The binder, an antibody Fv, covers a mostly helical face of a DUF3572 domain-containing protein from Methylobacterium. Much of this surface is nonpolar, with glycines that leave the backbone accessible and a few charged side chains among the hydrophobic ones.

Target sequence: MKRKSQSFTRGKAPRGGIPGRAEAEALAGAVFGFVTGDPARLMRFMDHAGLSPASLREAAESPDLLVGLLDHVVSDEELLLACAEAIGEAPERITLAWRRLGPPEPESFGA

Starting Fv: VH: QVQLVQSGAEVKKPGASVKVSCKAFGYTFTKGSIHWVRQAPGQGLEWVGWILIGYNHANYAQKFQGRVTMTRDTSISTAYMELSRLRSDDTAVYYCARSKPFLFYFDIWGQGTMVTVSS VL: DIQMTQSPSSVSASVGDRVTIACRASESITDFLNWYQQRPGKAPQLLIYAASTLESGVPSRFSGSGSGTDFTLTINSLQPEDFATYYCQQGFSTLTTFGGGTKLEIK

Predicted starting complex, target first:
């Protein structure tokens, strides 16, 4: 194992920095591999997203499907931490990748 | 016409590395995945790994972890598999095959590349 | 890893025969089971995906059935071009696995 995740320090960028567009895409690919490489995780994603095997096949090329997979992971703290450890990344970097690739988050509304 | 065209046969000595190329034609290369599957003489099919082209992310079968690297060059629609520290039991035909993301069936296959490892 | 077991490992048959090939998964893969045909010296070709859906251009004498762990490929009215090796493959995860293959030989 090359490296375990490191905690995000106060007021600093997560380990590995804040991902640019290309890095966010690579992180999305890693998260994709983490979920789809385990049948139980894939089934839970499909349940979360309301997908049957047939509807997954219909949506297979849609970029919305990958964004939905990222949303699933980010929205489940236990899953996010497991993913971060498995792919060797800080959990915050995964969350930031999701924000960069997804629709605008209404955080400014809530903040 | 959709097709995958692989580089030519290779003869290598034990301990060397080999890099096989797979050029895609007739479809949007960045929307798919390329898998690598090998077949030793007289044997069945063995999955080596895959690369998600648009997101530049690869995963490998545990058996090959640490010896294989899968990359791609989207400007020439080409995927690569590099296998290092070759052994005689790496002698096989190496195929590339296309799948869609989230779908893991291989609808288009390359013609295969024979890699022979002998002293 | 999900283990895929094919049987028989080989079968001899005549043109016009009906042939059935079995594939068993070590755990449920729902309908994520695919079949490939490989002629001698050639790359494999997709025949069937999603257990029973024929790939475009595949003759209707081929059919697939099953779900969960037990799957069957059937070839009705065997033709000379059907003598090949057949592989099942689970596509349930990116860590996909193949069955050991079934060689179909002319009798």
């Amino acid at each position: 194992m090359k490296r375990k995740s490191q905690s995000f320090t106060r007021g600093k960028a997560p380990r590995g920095g804040i991902p640019g567009r290309a890095e966010a895409e690579a992180l999305a690919g890693a998260v994709f591999g983490f979920v789809t490489g385990d049948p139980a995780r894939l089934m839970r994603f499909m349940d979360h997203a309301g997908l049957s095997p047939a509807s997954l096949r219909e949506a297979a090329e849609s970029p919305d499907l990958l964004v939905g997979l990222l949303d699933h992971v980010v929205s489940d703290e236990e899953l996010l931490l497991a993913c971060a450890e498995a792919i060797g990344e800080a959990p915050e970097r995964i969350t930031l990748a999701w924000r960069r690739l997804g629709p605008p988050e209404p955080e400014s509304f809530g903040a | 016409q959709v097709q995958l065209v692989q580089s030519g046969a290779e003869v290598k000595k034990p301990g060397a590395s080999v890099k096989v190329s797979c050029k895609a034609f007739g479809y949007t290369f960045t929307k798919g995945s390329i898998h690598w599957v090998r077949q030793a003489p007289g044997q069945g099919l063995e999955w080596v790994g895959w690369i998600l082209i648009g997101y530049n992310h690869a995963n490998y079968a545990q058996k090959f972890q640490g010896r294989v690297t899968m990359t791609r060059d989207t400007s020439i629609s080409t995927a690569y598999m590099e296998l290092s520290r070759l052994r005689s039991d790496d002698t096989a035909v190496y195929y590339c095959a296309r799948s869609k993301p989230f779908l893991f069936y291989f609808d288009i296959w390359g013609q295969g590349t024979m890699v022979t490892v002998s002293s | 890893d999900i283990q895929m077991t094919q049987s028989p490992s080989s079968v001899s048959a005549s043109v016009g025969d009906r042939v059935t090939i079995a594939c068993r998964a070590s755990e449920s893969i729902t309908d994520f089971l695919n079949w490939y045909q490989q002629r001698p010296g050639k790359a494999p070709q997709l025949l069937i995906y999603a257990a029973s859906t024929l790939e475009s251009g595949v003759p209707s004498r081929f059919s697939g059935s099953g779900s969960g762990t037990d799957f069957t490929l059937t070839i009705n009215s065997l033709q000379p071009e059907d003598f090949a090796t057949y592989y099942c493959q689970q596509g349930f995860s990116t860590l996909t696995t193949f069955g050991g293959g079934t060689k179909l030989e002319i009798k």

All structures and outcomes here are computed predictions of interface quality, and none has been checked by experiment. H: and L: mark the binder's heavy and light chains, and residues without a prefix belong to the target. Numbering runs sequentially along each chain and follows no antibody scheme. Each candidate makes one swap in the incumbent, the best design so far.

## Candidate 1: L:S93T

L:Ser93 in CDR-L3 lies against Gly37 and Pro39. With threonine there, predicted binding is improved, and this becomes the incumbent.

Threonine keeps both contacts, and neighbouring L:Thr94 gains a hydrogen bond to the Gly37 backbone. The branched side chain may steady the loop, although heavy-chain contacts also shift, leaving the cause uncertain.

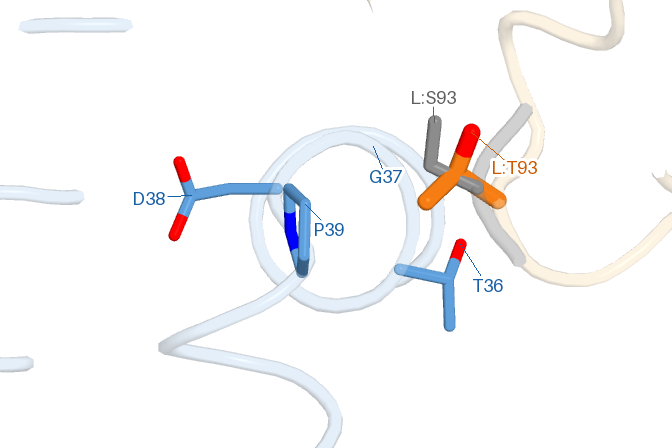
L:S93T near Gly37 and Pro39, with the old side chain gray, the new one orange and target residues blue. Dashes in these pictures mark polar contacts in a single prediction; the discussion ignores those that don't recur across predictions.

## Candidate 2: H:L103D

Aspartate replaces H:Leu103, a CDR-H3 residue resting on Arg57 and Ala60. Predicted binding is unchanged, so leucine stays.

The aspartate forms a salt bridge with Arg57 but leaves Ala60. The charge pair may only repay the lost packing and the cost of stripping water from a carboxylate.

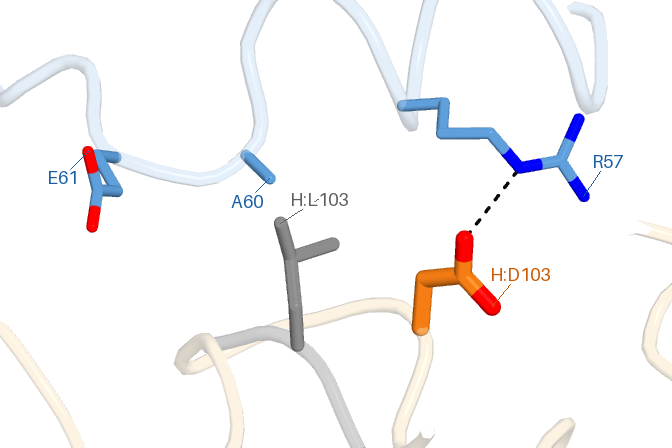
H:L103D beside Arg57, Ala60 and Glu61.

## Candidate 3: L:T93H

L:Thr93, touching Gly37 and Pro39, becomes histidine. Predicted affinity decreases sharply, and the swap is dropped.

The complex cannot be modelled reliably enough to describe new contacts. Plausibly, the ring is too bulky for a site so near the target backbone.

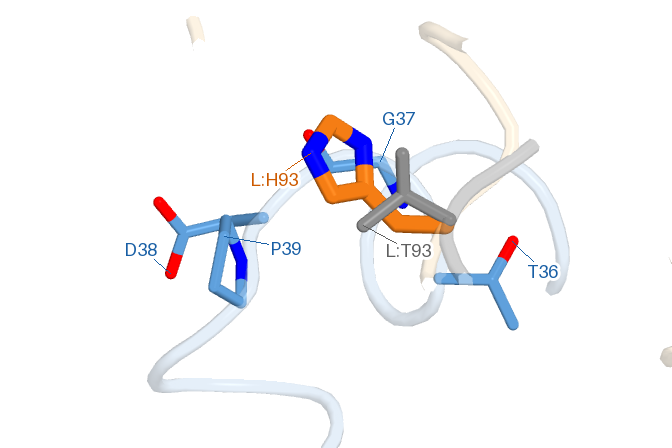
L:T93H with the stretch from Thr36 to Pro39.

## Candidate 4: H:F102I

H:Phe102 in CDR-H3 sits among Phe32, Ala60, Leu65 and Leu66. Swapping it for isoleucine is predicted to diminish binding, so the incumbent stands.

Isoleucine holds Phe32 and Leu65 and reaches Thr36 and Leu56, but loses Ala60 and Leu66. Both side chains are hydrophobic, which suggests that this pocket prefers the ring's size and shape.

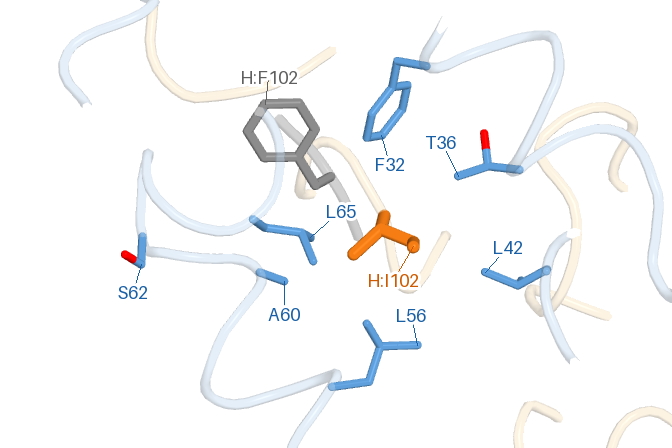
H:F102I among Phe32, Thr36, Leu56, Ala60 and Leu65.

## Candidate 5: L:T30I

In CDR-L1, L:Thr30 contacts Pro53. Isoleucine leaves predicted binding about the same and is not kept.

It retains Pro53 and adds Met43, but that extra nonpolar contact apparently counts for little.

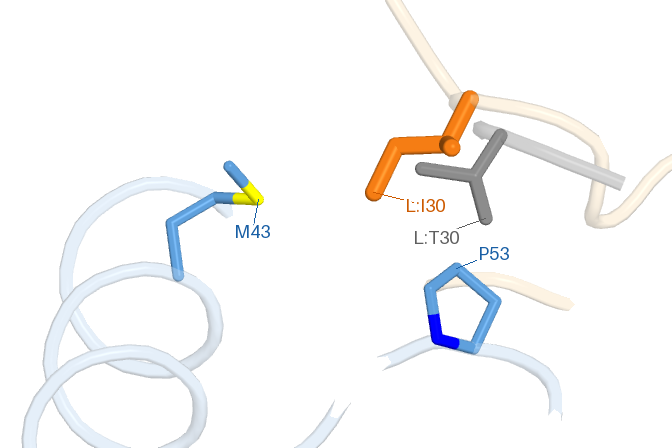
L:T30I next to Met43 and Pro53.

## Candidate 6: L:T30L

The same L:Thr30, still against Pro53, now becomes leucine. Predicted affinity increases, making this the incumbent.

Leucine touches Met46 as well as Pro53. Since isoleucine brings no gain, hydrophobicity alone is an unlikely explanation. Leucine branches farther from the backbone and may fit this patch more comfortably.

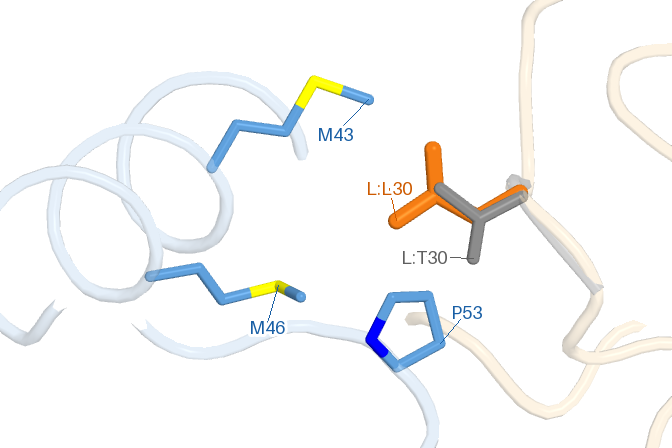
L:T30L with Met43, Met46 and Pro53.

## Candidate 7: L:T94Q

L:Thr94 leans on Phe32 and Thr36 and hydrogen-bonds to the backbones of Thr36 and Gly37. With glutamine, predicted binding is unchanged, and threonine remains.

The Phe32 contact and Gly37 bond disappear, while the packing and backbone-to-backbone bond with Thr36 survive. That bond needs no particular side chain, which may explain the tolerance.

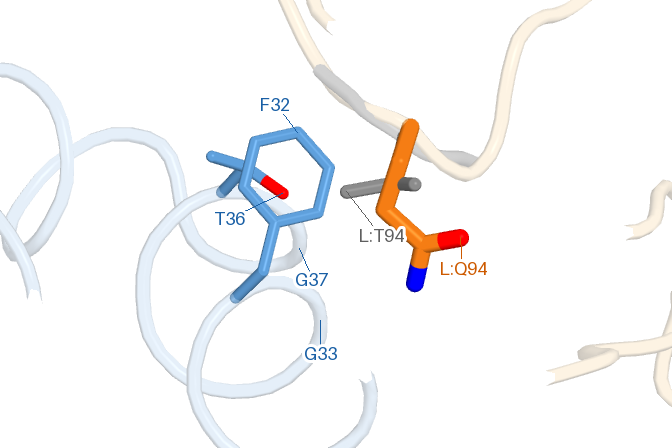
L:T94Q near Phe32, Thr36 and Gly37.

## Candidate 8: L:T93Q

Glutamine goes in for L:Thr93, against Gly37 and Pro39. Predicted binding is greatly reduced, and the incumbent holds.

Glutamine keeps both contacts and bonds to the Gly37 backbone, while L:Thr94 loses its own bond there. Candidate 7 gives up that bond harmlessly, so the contacts do not explain the drop. Crowding, as suspected for histidine, is a reasonable guess.

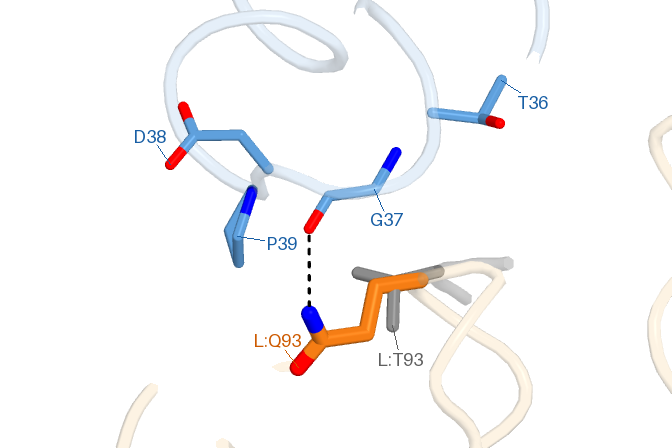
L:T93Q beside Gly37, Asp38 and Pro39.

## Candidate 9: H:H57F

H:His57 in CDR-H2 covers Gly29 and Ala30. Phenylalanine makes no real difference to predicted affinity and is set aside.

Its ring covers the same pair and extends to Gly33. Either flat ring seems adequate over these small helical residues.

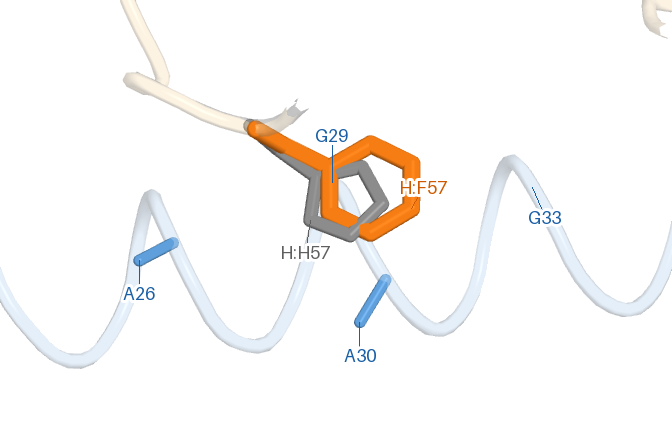
H:H57F with Gly29, Ala30 and Gly33.

## Candidate 10: H:L52K

H:Leu52 in CDR-H2 only grazes Gly29. A lysine here is predicted to diminish binding severely and is rejected.

Lysine makes faint contact with Phe32, while H:Phe104 loses its hold on Phe32 and L:Ala50 leaves Arg57. An unpaired charge beside the hydrophobic centre is probably costly, however little the old residue touched.

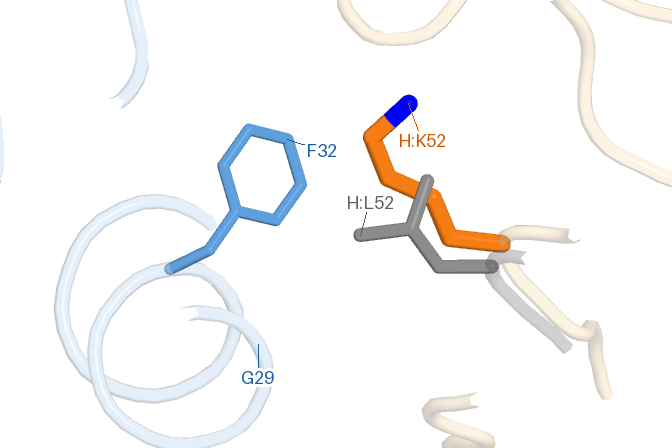
H:L52K near Gly29 and Phe32.

## Candidate 11: L:L95I

L:Leu95 in CDR-L3, just brushing Gly37, becomes isoleucine. Predicted binding stays level, so leucine is retained.

Isoleucine's contact with Gly37 is equally marginal, probably too light for branching to matter. L:Thr94 loses its Gly37 bond without evident cost.

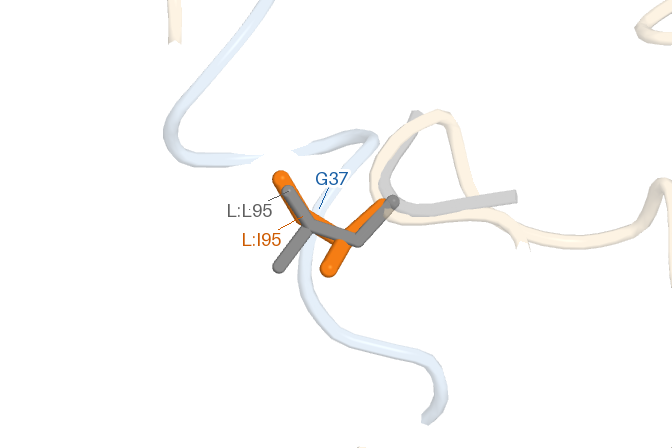
L:L95I beside Gly37.

## Candidate 12: L:T94S

Serine replaces L:Thr94, which touches Phe32 and Thr36 and bonds to the Thr36 and Gly37 backbones. The swap is predicted to boost binding and is carried forward.

Serine leaves Phe32 but keeps the rest and adds another hydrogen bond to Thr36. H:Phe104 also settles onto Thr36, and L:Leu95 onto Gly37. Removing the methyl group may let the loop sit closer and aim its hydroxyl better.

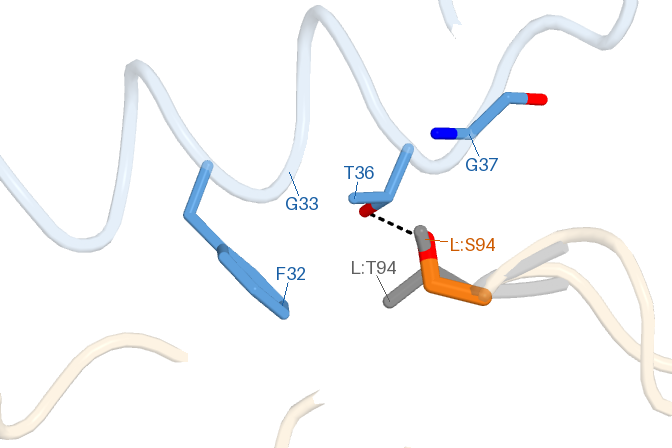
L:T94S with Phe32, Thr36 and Gly37.

## Candidate 13: H:P101V

H:Pro101 in CDR-H3 skims Phe32 and Ala60. With valine, predicted affinity is essentially unchanged, and proline stays.

Valine presses more firmly on Phe32, while H:Phe102 trades Thr36 for Ala60. This looks like rearranged packing with no net benefit.

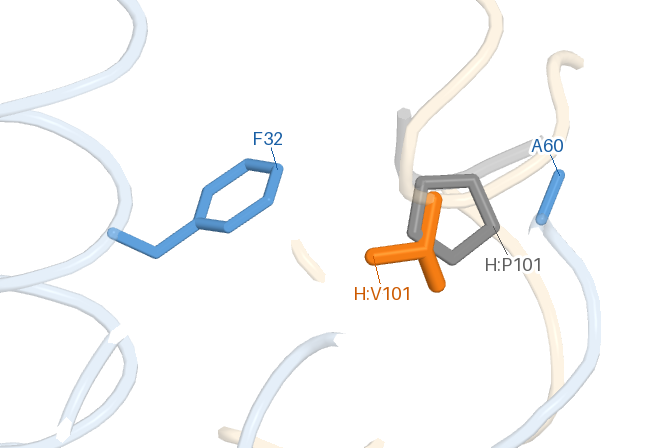
H:P101V near Phe32 and Ala60.

## Candidate 14: H:L52W

H:Leu52, which rests on Phe32 in this incumbent, becomes tryptophan. Predicted binding is unchanged, and the swap is not adopted.

The indole spans Gly29, Phe32 and Leu66, but H:Phe102 and H:Phe104 both lose Thr36, perhaps cancelling the gain. Tolerance of so large a residue suggests that lysine's problem is its charge.

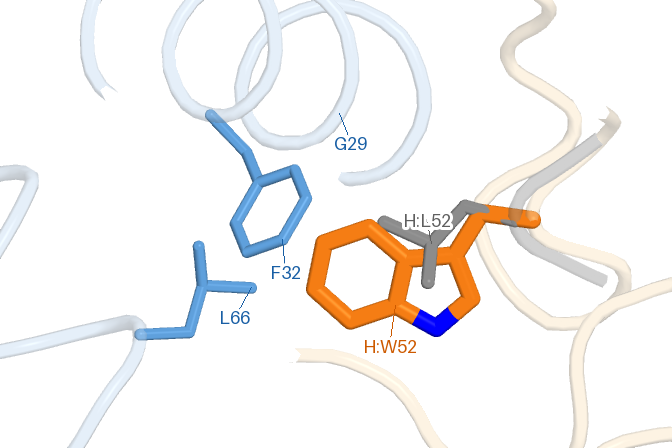
H:L52W among Gly29, Phe32 and Leu66.

## Candidate 15: H:S33M

H:Ser33 in CDR-H1 has no consistent contact with the target. When it becomes methionine, predicted affinity increases, and this candidate takes over as incumbent.

Methionine reaches Phe32, while H:Pro101 gains contact with that ring and H:Trp50 with Gly33. The flexible nonpolar chain probably fills a gap that serine is too short to close.

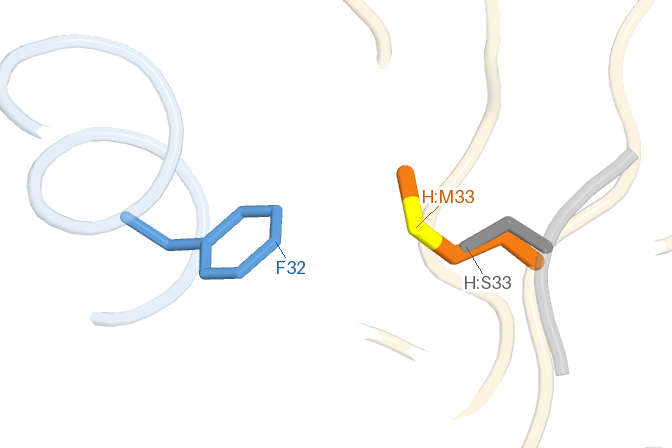
H:S33M beside Phe32.

## Candidate 16: L:D31L

L:Asp31 in CDR-L1 forms a salt bridge with Arg57. Leucine leaves predicted binding about where it was, so aspartate remains.

The leucine scarcely meets Pro53, and L:Phe32 moves from Arg57 to Met46. The bridge may be worth little in competition with water, or the new packing may compensate.

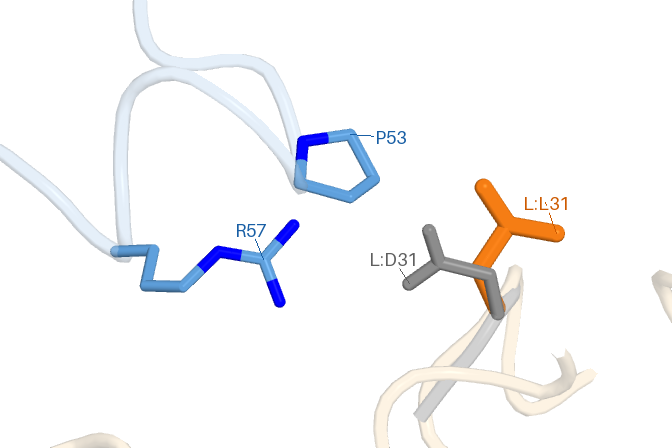
L:D31L with Pro53 and Arg57.

## Candidate 17: L:T93S

L:Thr93, on Gly37 and Pro39, returns to serine. Predicted affinity holds steady, and the incumbent keeps threonine.

Serine exchanges that packing for a hydrogen bond to the Gly37 backbone, and L:Ala50 picks up Arg57. Threonine's advantage in candidate 1 therefore seems to depend on the surrounding residues, which have since changed.

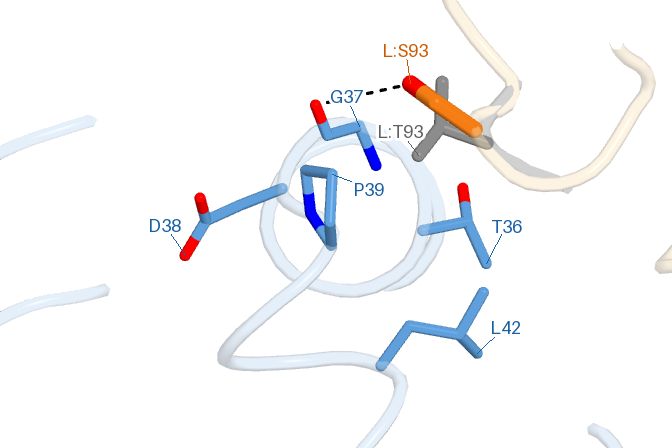
L:T93S near Gly37, Pro39 and Leu42.

## Candidate 18: H:G54S

H:Gly54 in CDR-H2 is just within reach of Glu25. With serine, predicted binding is unchanged, and glycine stays.

Serine engages Glu25 no more closely, so the position is probably too peripheral for this small addition to matter.

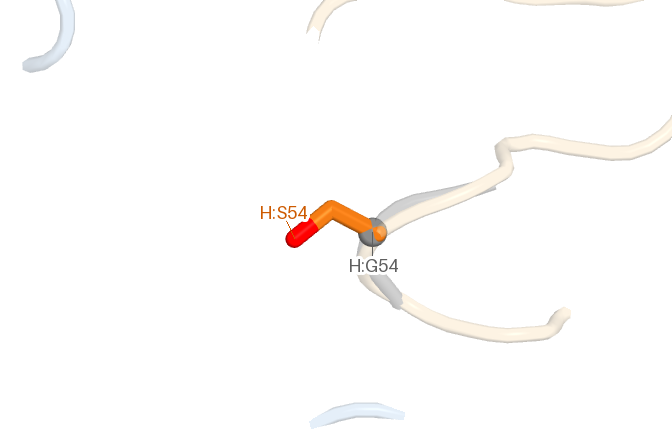
H:G54S, with no target residue close enough to draw.

## What the predictions favor

The best design overall is candidate 15, which carries L:S93T, L:T30L, L:T94S and H:S33M. Its predicted binding is greatly improved over the start, and its interface is modelled with confidence.

Final Fv: VH: QVQLVQSGAEVKKPGASVKVSCKAFGYTFTKGMIHWVRQAPGQGLEWVGWILIGYNHANYAQKFQGRVTMTRDTSISTAYMELSRLRSDDTAVYYCARSKPFLFYFDIWGQGTMVTVSS VL: DIQMTQSPSSVSASVGDRVTIACRASESILDFLNWYQQRPGKAPQLLIYAASTLESGVPSRFSGSGSGTDFTLTINSLQPEDFATYYCQQGFTSLTTFGGGTKLEIK

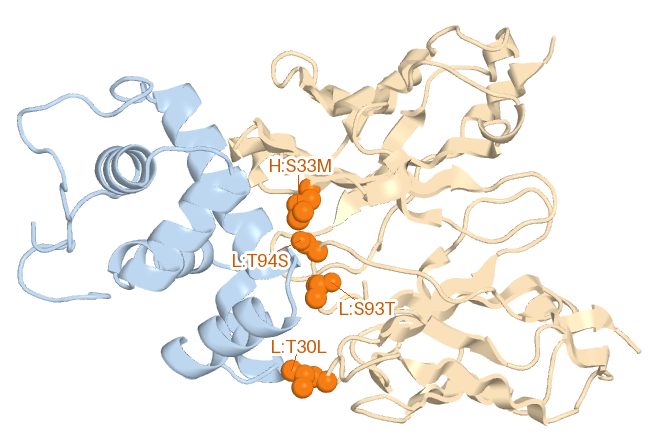
The final complex, with the target pale blue, the binder pale orange and side chains that differ from the start as orange spheres.

The predictions favor a nonpolar enclosure around the target's Phe32, built from H:Met33, H:Trp50, H:Leu52, H:Pro101, H:Phe102 and H:Phe104. Within it, they prefer methionine's reach at H:33 and an aromatic ring at H:102, which also meets the nearby leucines.

On the light chain, they favor small hydroxyl residues along Thr36 and Gly37: threonine or serine at L:93 and serine at L:94. Leucine suits L:30, beside Pro53 and the methionines. Salt bridges to Arg57 appear optional, and extra contacts alone do not ensure a predicted gain.

The swaps to avoid are those that put a bulky residue at L:93, a positive charge at H:52 or a smaller aliphatic side chain in place of the ring at H:102.